# Side-chain changes in a minibinder against a DUF2190 family protein

The starting design is a 90-residue minibinder that lies along an exposed strand edge of its target, a bacterial DUF2190 family protein. All structures and binding outcomes described here are computed rather than measured.

Target sequence: MKHQPFHFSDNRGVKKMSEIKSDFIENIENGKMNYGDVAGGRLRLYRGEIDLSEKTVAAGDTVKMLILPEKGKVVSRRFGATVSLGTSTVSVGDGTTAQKYRAVAVKTDSTPEELLSPDAEACGETYVLTVATANLPTAGKIWIDALVADV

Starting binder sequence: GSSSYPEKKIEIDPSLSFEENMDRLAEEIEEARENGIYEIDIDLDGLLEALRQMDPETRQRVLDKFREKSPPGDPAFIVKAIDERLKAAQ

In silico complex, binder last:
């Protein structure tokens, strides 16, 4: 017998990936949210947040954080955590391009981080984290906020 | 509306200076974040009026001061939105 008996196409060790949802996303999906009126010289700050003591986020998971209203220009985007995320790596994207707003990196300090602004005239953005390398901690909070204006 | 989504409104105090209002806004936004408030409505009209009453050189210095501020909780992103409205009004 000249062939290797070993085979490789079983999926042992492949983690099941989950989509975790922030409080903001849950409120939208349950019909409990109204974006409010951005028109008329208003400036609105929207925020999606996960309490890590209430939701487990594992390496390989995505986290849908925030969906902004179609109306209004996004003028600022920030990512924050109230605790060090340790060796976990986090990127921020739009659900299609995982690093659109933040390249994959650790987040070890509590300073809110201004995200990339690849399209200065963008409206109606969506923010999705991709978590890798290690599970997020089981305490503290992570969040994304965005400032939207009718300009 | 039938919204159950909490909304916080931050009123501009016209008796305060632009800097005092900006400092207060930064403080209130940070407090709202700490308390999990997810929609904050900031009325820009009073701030814009205060800026429009300044001479152009003073206005630019004030905006530059706040545009360059970093750390978090600073209302620099509010100044960016104000700056865009001033440009649009030209």
């Amino acid at each position: 017998m000249k062939h290797q008996p070993f085979h490789f196409s079983d999926n042992r060790g492949v983690k099941k990936m989950s989509e975790i949802k922030s409080d903001f996303i849950e409120n939208i999906e349950n019909g409990k949210m109204n974006y409010g009126d951005v028109a008329g010289g208003r400036l609105r700050l929207y925020r999606g947040e996960i309490d890590l003591s209430e939701k487990t986020v594992a390496a390989g998971d995505t986290v849908k954080m925030l969906i902004l209203p179609e109306k209004g220009k996004v003028v600022s985007r920030r990512f924050g955590a109230t605790v060090s995320l340790g060796t976990s790596t986090v990127s921020v994207g739009d659900g299609t391009t995982a690093q659109k707003y933040r390249a994959v990196a650790v987040k070890t300090d509590s300073t809110p981080e201004e995200l990339l602004s690849p399209d200065a005239e963008a409206c109606g953005e969506t923010y999705v984290l991709t978590v890798a390398t290690a599970n997020l901690p089981t305490a503290g909070k992570i969040w994304i906020d965005a400032l939207v204006a009718d300009v | 509306g039938s919204s159950s989504y909490p909304e916080k409104k931050i009123e501009i105090d016209p008796s305060l200076s632009f800097e005092e209002n900006m400092d207060r806004l930064a403080e209130e936004i940070e407090e709202a974040r700490e308390n999990g408030i997810y929609e904050i409505d900031i009325d820009l009209d009073g701030l814009l009026e205060a800026l429009r009453q300044m001479d152009p050189e003073t206005r630019q210095r004030v905006l530059d001061k706040f545009r360059e501020k970093s750390p978090p909780g600073d209302p620099a992103f509010i100044v960016k939105a104000i700056d865009e409205r001033l440009k649009a009004a030209q």

Binder Tyr38, Ile40 and Ile42 form backbone hydrogen bonds with target Arg47, Leu45 and Leu43, respectively, so that the binder's second strand extends the target's sheet. Its fourth helix covers the adjoining face, with Phe77 against target Ser76, Arg78 and Leu147, and Ala81 against target Leu43. Salt bridges join binder Glu7, Glu39 and Asp41 to target Arg44, binder Arg33 to target Asp145, and binder Glu84 to target Lys73.

Each variant is made from, and compared with, the best design so far, called the reference. Residues belong to the binder unless assigned to the target.

## 1. F77Y

With F77Y included, the binder is predicted to underperform the reference. Phe77 rests on target Ser76, Arg78 and Leu147, and tyrosine adds a hydroxyl to that ring. The variant cannot be placed reliably on the target, but a plausible cost is burying a polar group on a partly hydrophobic surface.

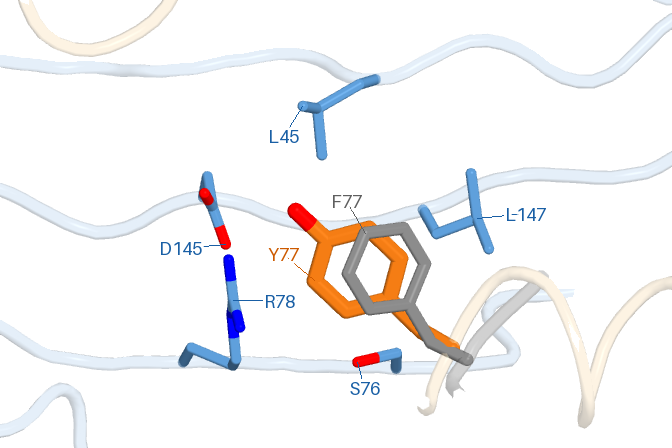
F77Y overlaid on the reference pose, with the old side chain in gray, the new one in orange and target residues, including Ser76, Arg78 and Leu147, in blue. The close-ups each come from a single predicted structure, whose polar contacts are dashed; only those that persist from model to model count as bonds in the text.

## 2. E39K

On computed evidence, E39K seems to hurt binding. Glu39, in the second strand, forms a salt bridge with target Arg44 and lies against target Tyr46. The variant's pose is uncertain, although lysine would presumably turn the attraction to that arginine into repulsion.

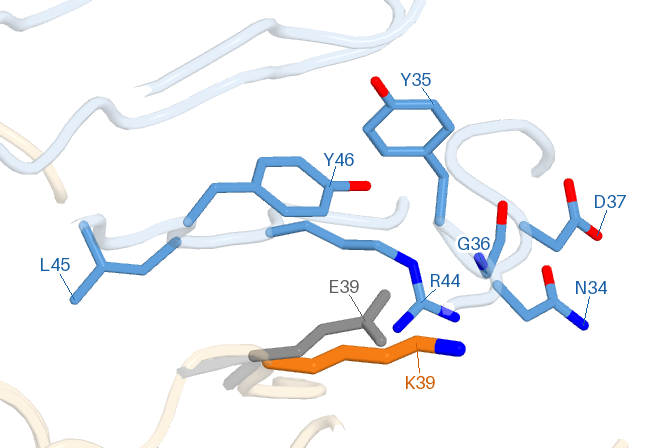
E39K overlaid on the reference pose, near target Arg44 and Tyr46.

## 3. E7K

With E7K, the binder's predicted hold on the target is essentially unchanged. Glu7, in the first strand, pairs with target Arg44, whereas Lys7 makes no lasting contact. This salt bridge appears dispensable, and the lysine may be free to turn toward solvent. The change is not retained.

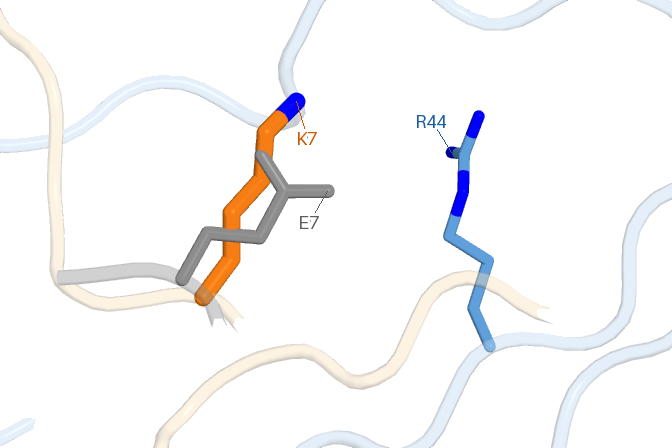
E7K beside target Arg44.

## 4. Y38D+E39S+F77V

A binder carrying Y38D+E39S+F77V is expected to fall short of the reference. The changes remove the Tyr38 ring from target Asp23, Arg47 and Glu49, the Glu39 charge from target Arg44, and the Phe77 ring from the patch around target Leu147. No dependable pose emerges. Lost packing and a new carboxylate near acidic target residues could both contribute, but their effects cannot be separated.

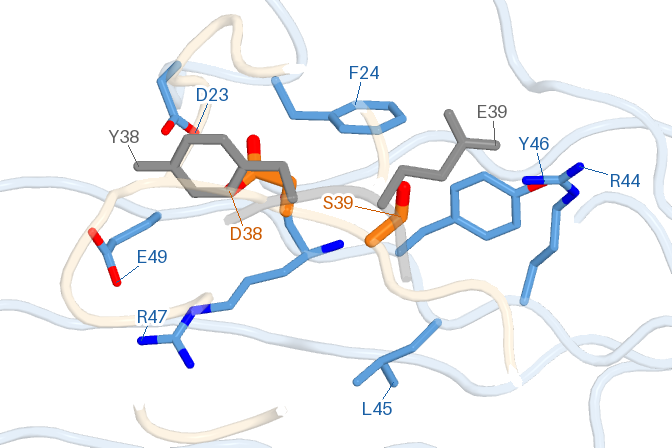
Y38D and E39S overlaid on the reference pose, with target Asp23, Arg44, Tyr46, Arg47 and Glu49.

## 5. I78M

I78M appears to weaken predicted binding. Ile78, in the fourth helix, has no persistent target contact in the starting design, and the variant's placement is unresolved. The contacts therefore do not explain the result.

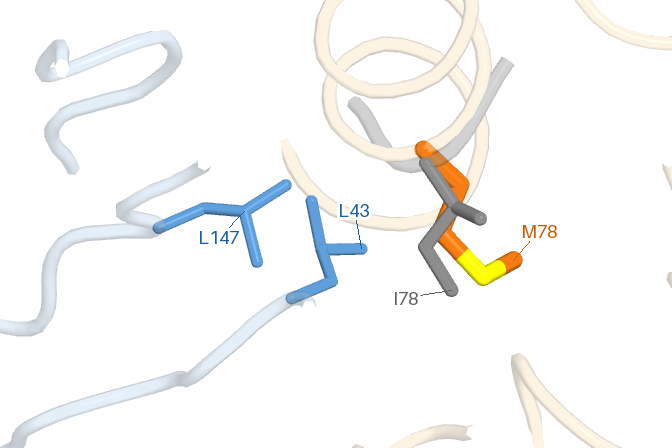
I78M overlaid on the reference pose, near target Leu43 and Leu147.

## 6. A81L

With A81L, the modelled hold on the target loosens. The Ala81 methyl group sits against target Leu43, where the fourth helix meets the sheet. Leucine is also hydrophobic but may be too large for this gap, an inference that the poorly defined complex cannot confirm.

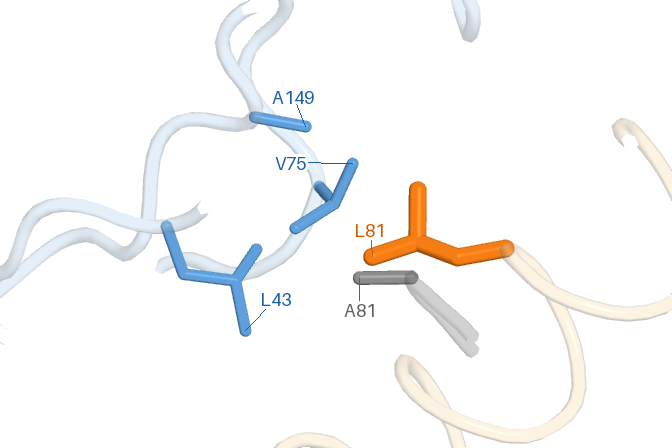
A81L with target Leu43, Val75 and Ala149.

## 7. Y38N

Once Y38N is included, the binder is predicted to outbind the reference. Like the tyrosine, Asn38 hydrogen-bonds to target Asp23 and pairs through its backbone with target Arg47. The ring's packing against target Asp23, Arg47 and Glu49 is lost, as are the salt bridges from Glu7 and Glu39 to target Arg44.

The contacts alone do not account for the gain, though a compact, neutral amide may suit this charged surface better than a ring. Y38N is carried forward in the new reference.

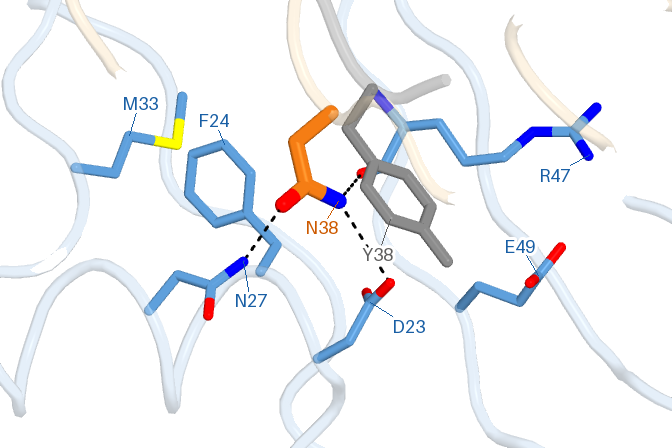
Y38N with target Asp23, Asn27, Arg47 and Glu49.

## 8. G36A

By prediction, G36A seems to impair binding. Gly36 lies in the loop before the second strand and makes no sustained target contact, and the alanine variant has no well-defined pose. The cause may be internal to the binder, since glycine allows backbone angles that other residues adopt with difficulty.

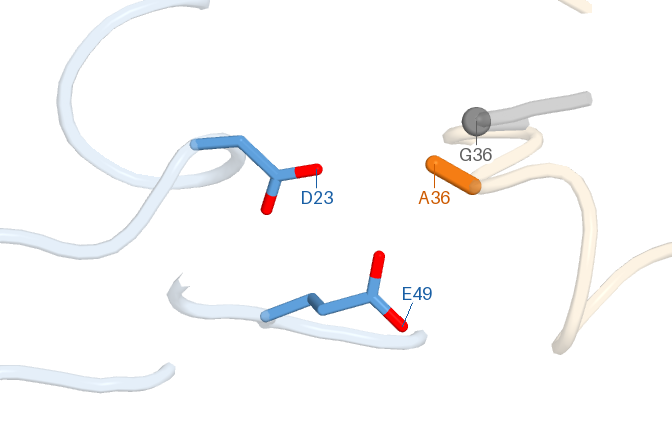
G36A overlaid on the reference pose, near target Asp23 and Glu49.

## 9. L44K

With L44K, the predicted hold loosens sharply. Leu44, just past the second strand, lies against target Leu43 and shares a backbone hydrogen bond with target Gly41. Lysine cannot be positioned with confidence, but it probably brings a charge into a hydrophobic junction, where shedding its water would be costly.

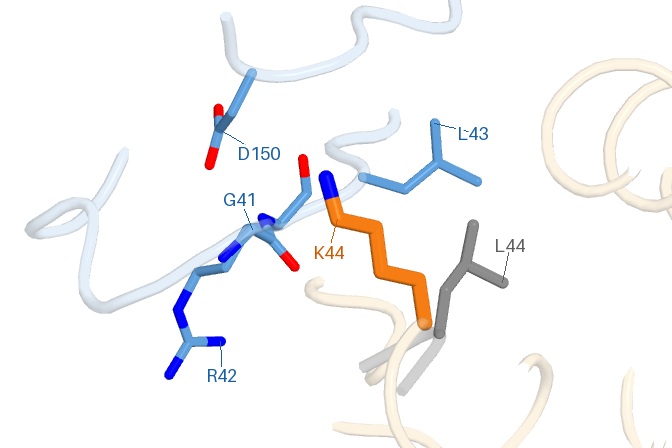
L44K with target Gly41, Arg42, Leu43 and Asp150.

## 10. I78F

With I78F in place, the binder is expected to underperform the reference. In the current reference Ile78 touches target Leu43, while the arrangement with phenylalanine is uncertain. Since methionine also fares worse here, the compact, branched shape of isoleucine may matter beyond its hydrophobicity.

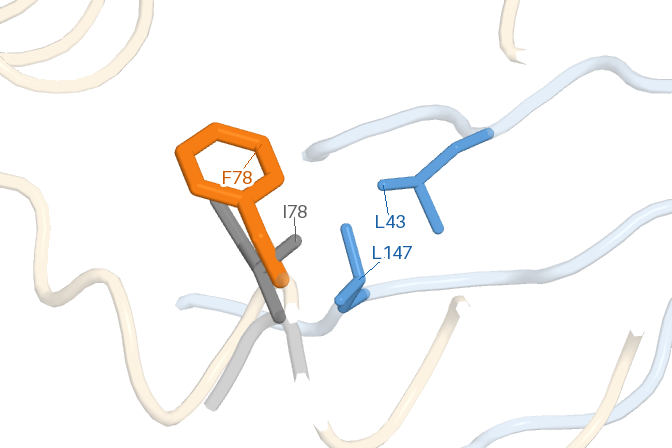
I78F beside target Leu43 and Leu147.

## 11. D43T

D43T seems to hurt computed binding severely. Asp43, at the end of the second strand, only grazes target Gly41, and the variant yields no trustworthy pose. So slight a contact does not explain so large a loss. Aspartate might stabilize the local backbone or complement the nearby target arginines at a distance.

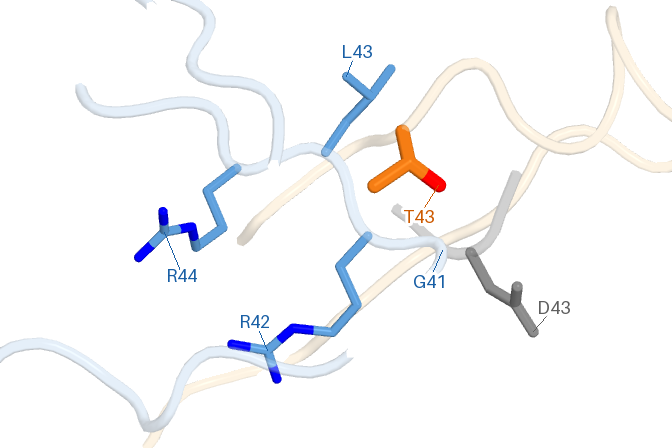
D43T overlaid on the reference pose, along target Gly41 to Arg44.

## 12. I29N+D74N+R85Y

With I29N+D74N+R85Y, the modelled hold becomes much weaker. In the reference, Ile29 of the first helix brushes target Leu45, while in the fourth helix Asp74 forms a salt bridge with target Arg78 and Arg85 rests on target Gly41. The new contacts are undetermined. Neutralizing Asp74 or making position 29 polar could each be costly, but no single change can be blamed.

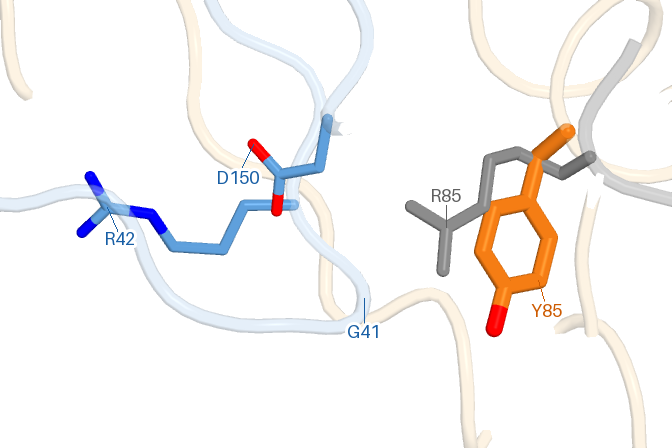
R85Y overlaid on the reference pose, near target Gly41, Arg42 and Asp150.

## 13. N38D

A binder carrying N38D is predicted to fall far below the reference. The Asn38 amide can donate a hydrogen bond to target Asp23. Aspartate is almost the same size, but it lacks that donor and would set one negative charge beside another. Although the variant has no reliable pose, the comparison suggests that small size alone is insufficient here.

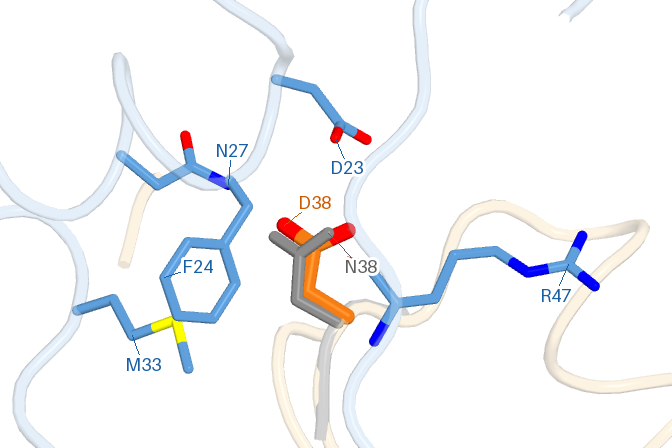
N38D overlaid on the reference pose, with target Asp23, Asn27 and Arg47.

## 14. E39L+D45E+F77M

On computed evidence, E39L+D45E+F77M seems to help binding. Leu39 keeps the contact with target Tyr46 and also lies along target Arg44, whose aliphatic stem can accept a nonpolar neighbor. Met77 retains the contacts with target Ser76, Arg78 and Leu147 and also reaches target Leu45, perhaps because its flexible chain follows the surface better than a rigid ring. Glu45 gives up the marginal contact of Asp45 with target Gly40 and Gly41.

Elsewhere, Pro6 settles against target Asn27, Lys32 and Met33, and Arg85 leaves target Gly41. Broader packing is a reasonable explanation, although no change is tested alone. All three pass into the new reference.

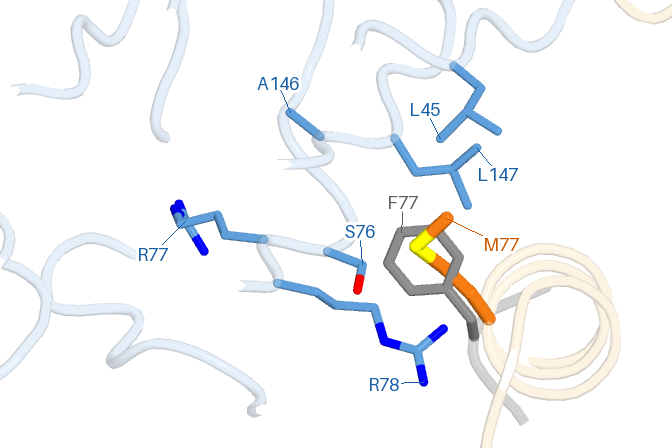
F77M with target Leu45, Ser76, Arg78 and Leu147.

## 15. G36K

With G36K, the predicted hold loosens greatly. Gly36 now makes glancing contact with target Asp23, and lysine finds no dependable placement despite the acidic residues nearby. Together with G36A, this suggests that the loop needs the conformational freedom or minimal size of glycine.

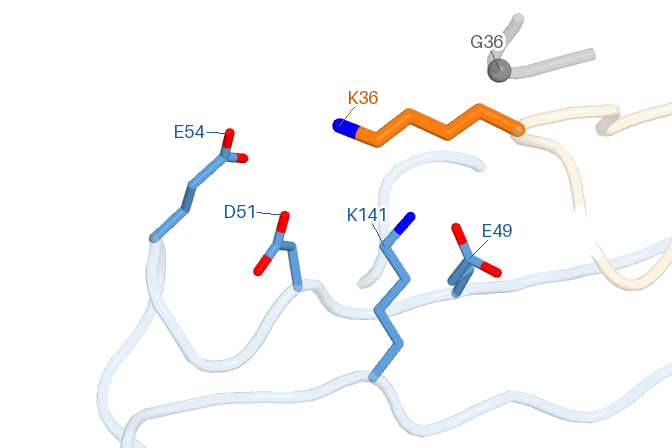
G36K with target Glu49, Asp51, Glu54 and Lys141.

## 16. N38D+L39S+L44H

When N38D+L39S+L44H is included, the binder is expected to trail the reference by a wide margin. In this reference, Asn38 hydrogen-bonds to target Asp23, Asn27 and the Arg47 backbone, and nestles against target Phe24 and Met33. Leu39 covers target Arg44 and Tyr46, and Leu44 meets target Leu43.

The variant's binding geometry is unresolved. N38D was very unfavorable alone and may be enough to explain the loss, though making both leucine positions polar could add to it.

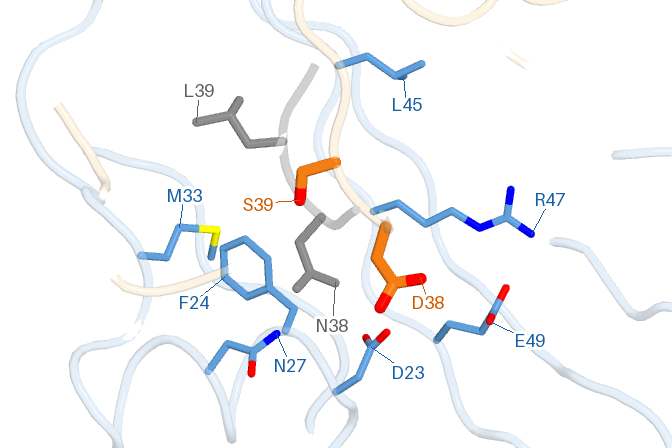
N38D and L39S overlaid on the reference pose, with target Asp23, Phe24, Asn27, Met33 and Arg47.

## 17. D41F+K80R+E84K

D41F+K80R+E84K appears to damage predicted binding badly. Asp41 forms salt bridges with target Arg42 and Arg44, Lys80 pairs with target Glu114, and Glu84 lightly contacts target Lys73 and Val75. The variant cannot be placed with assurance. K80R preserves charge, so the removal of acids facing basic target residues is the likelier cause, but the changes are not isolated.

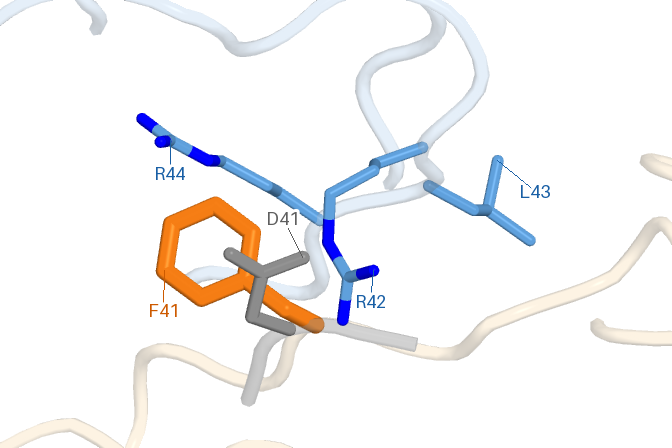
D41F overlaid on the reference pose, beside target Arg42, Leu43 and Arg44.

## 18. P72D

With P72D, the predicted hold on the target tightens greatly. Pro72, in the loop before the fourth helix, only skims target Arg78 and Pro112. Asp72 hydrogen-bonds through its backbone to target Arg78 and rests against target Thr111. Asp74 also gains side-chain contact with target Leu45, while Ile40 loses it.

Because the new hydrogen bond uses the backbone, the benefit may come from freeing the loop of proline's constraint, possibly helped by a negative charge near the arginine. This variant becomes the reference.

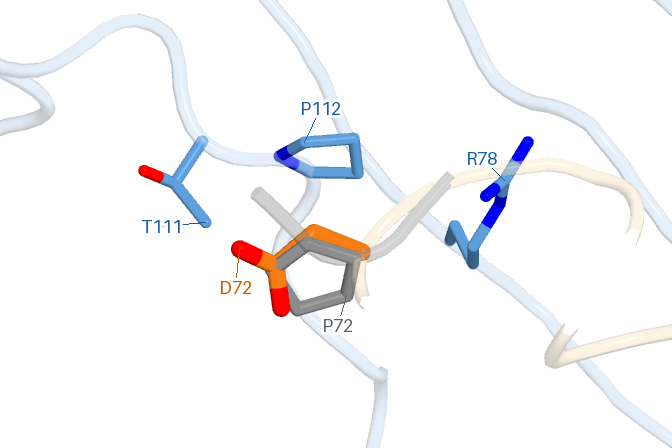
P72D with target Arg78, Thr111 and Pro112.

## Final design and target preferences

The best design overall carries Y38N+E39L+D45E+P72D+F77M. It is predicted to bind far better than the starting design, and its interface is modelled with confidence.

Final binder sequence: GSSSYPEKKIEIDPSLSFEENMDRLAEEIEEARENGINLIDIDLEGLLEALRQMDPETRQRVLDKFREKSPDGDPAMIVKAIDERLKAAQ

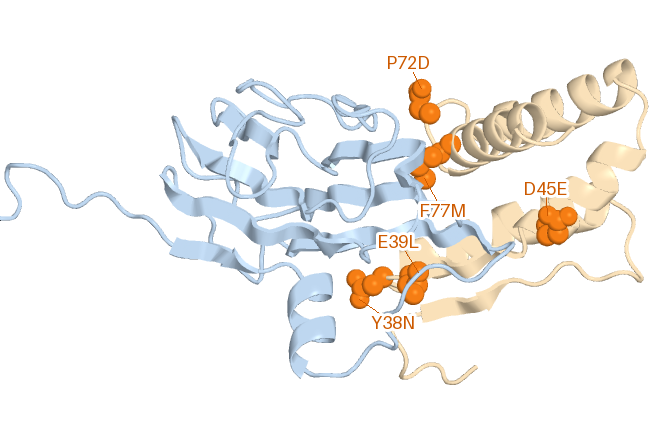
The final complex, with the target in pale blue, the binder in pale orange and side chains that differ from the start as orange spheres.

The predictions favor a binder that extends the target's sheet, with the backbone of positions 38 to 45 paired along target Gly41 to Arg47. Position 38 does best with a small neutral hydrogen-bond donor, asparagine, facing target Asp23 and Asn27. Leucine is accommodated at 39, against target Arg44 and Tyr46, while Asp41 complements target Arg42 and Arg44.

Beside the strand, the predictions favor closely fitted nonpolar side chains over target Leu43, Leu45 and Leu147: Leu44, Ile78, a small Ala81 and Met77, the last supported only as part of a combined change. Around target Arg78, they favor aspartate over proline at 72, with Asp74 supplying the salt bridge. Lys80, Glu84 and Arg85 line the rim, pairing with target Glu114, Lys73 and Asp150, though none is tested alone.

The changes to avoid, on these predictions, are a negative charge at 38, a positive charge at 39 or 44, tyrosine at 77, methionine or phenylalanine at 78, and added bulk at 81. Gly36 and Asp43 are best retained, even though they make little direct contact with the target.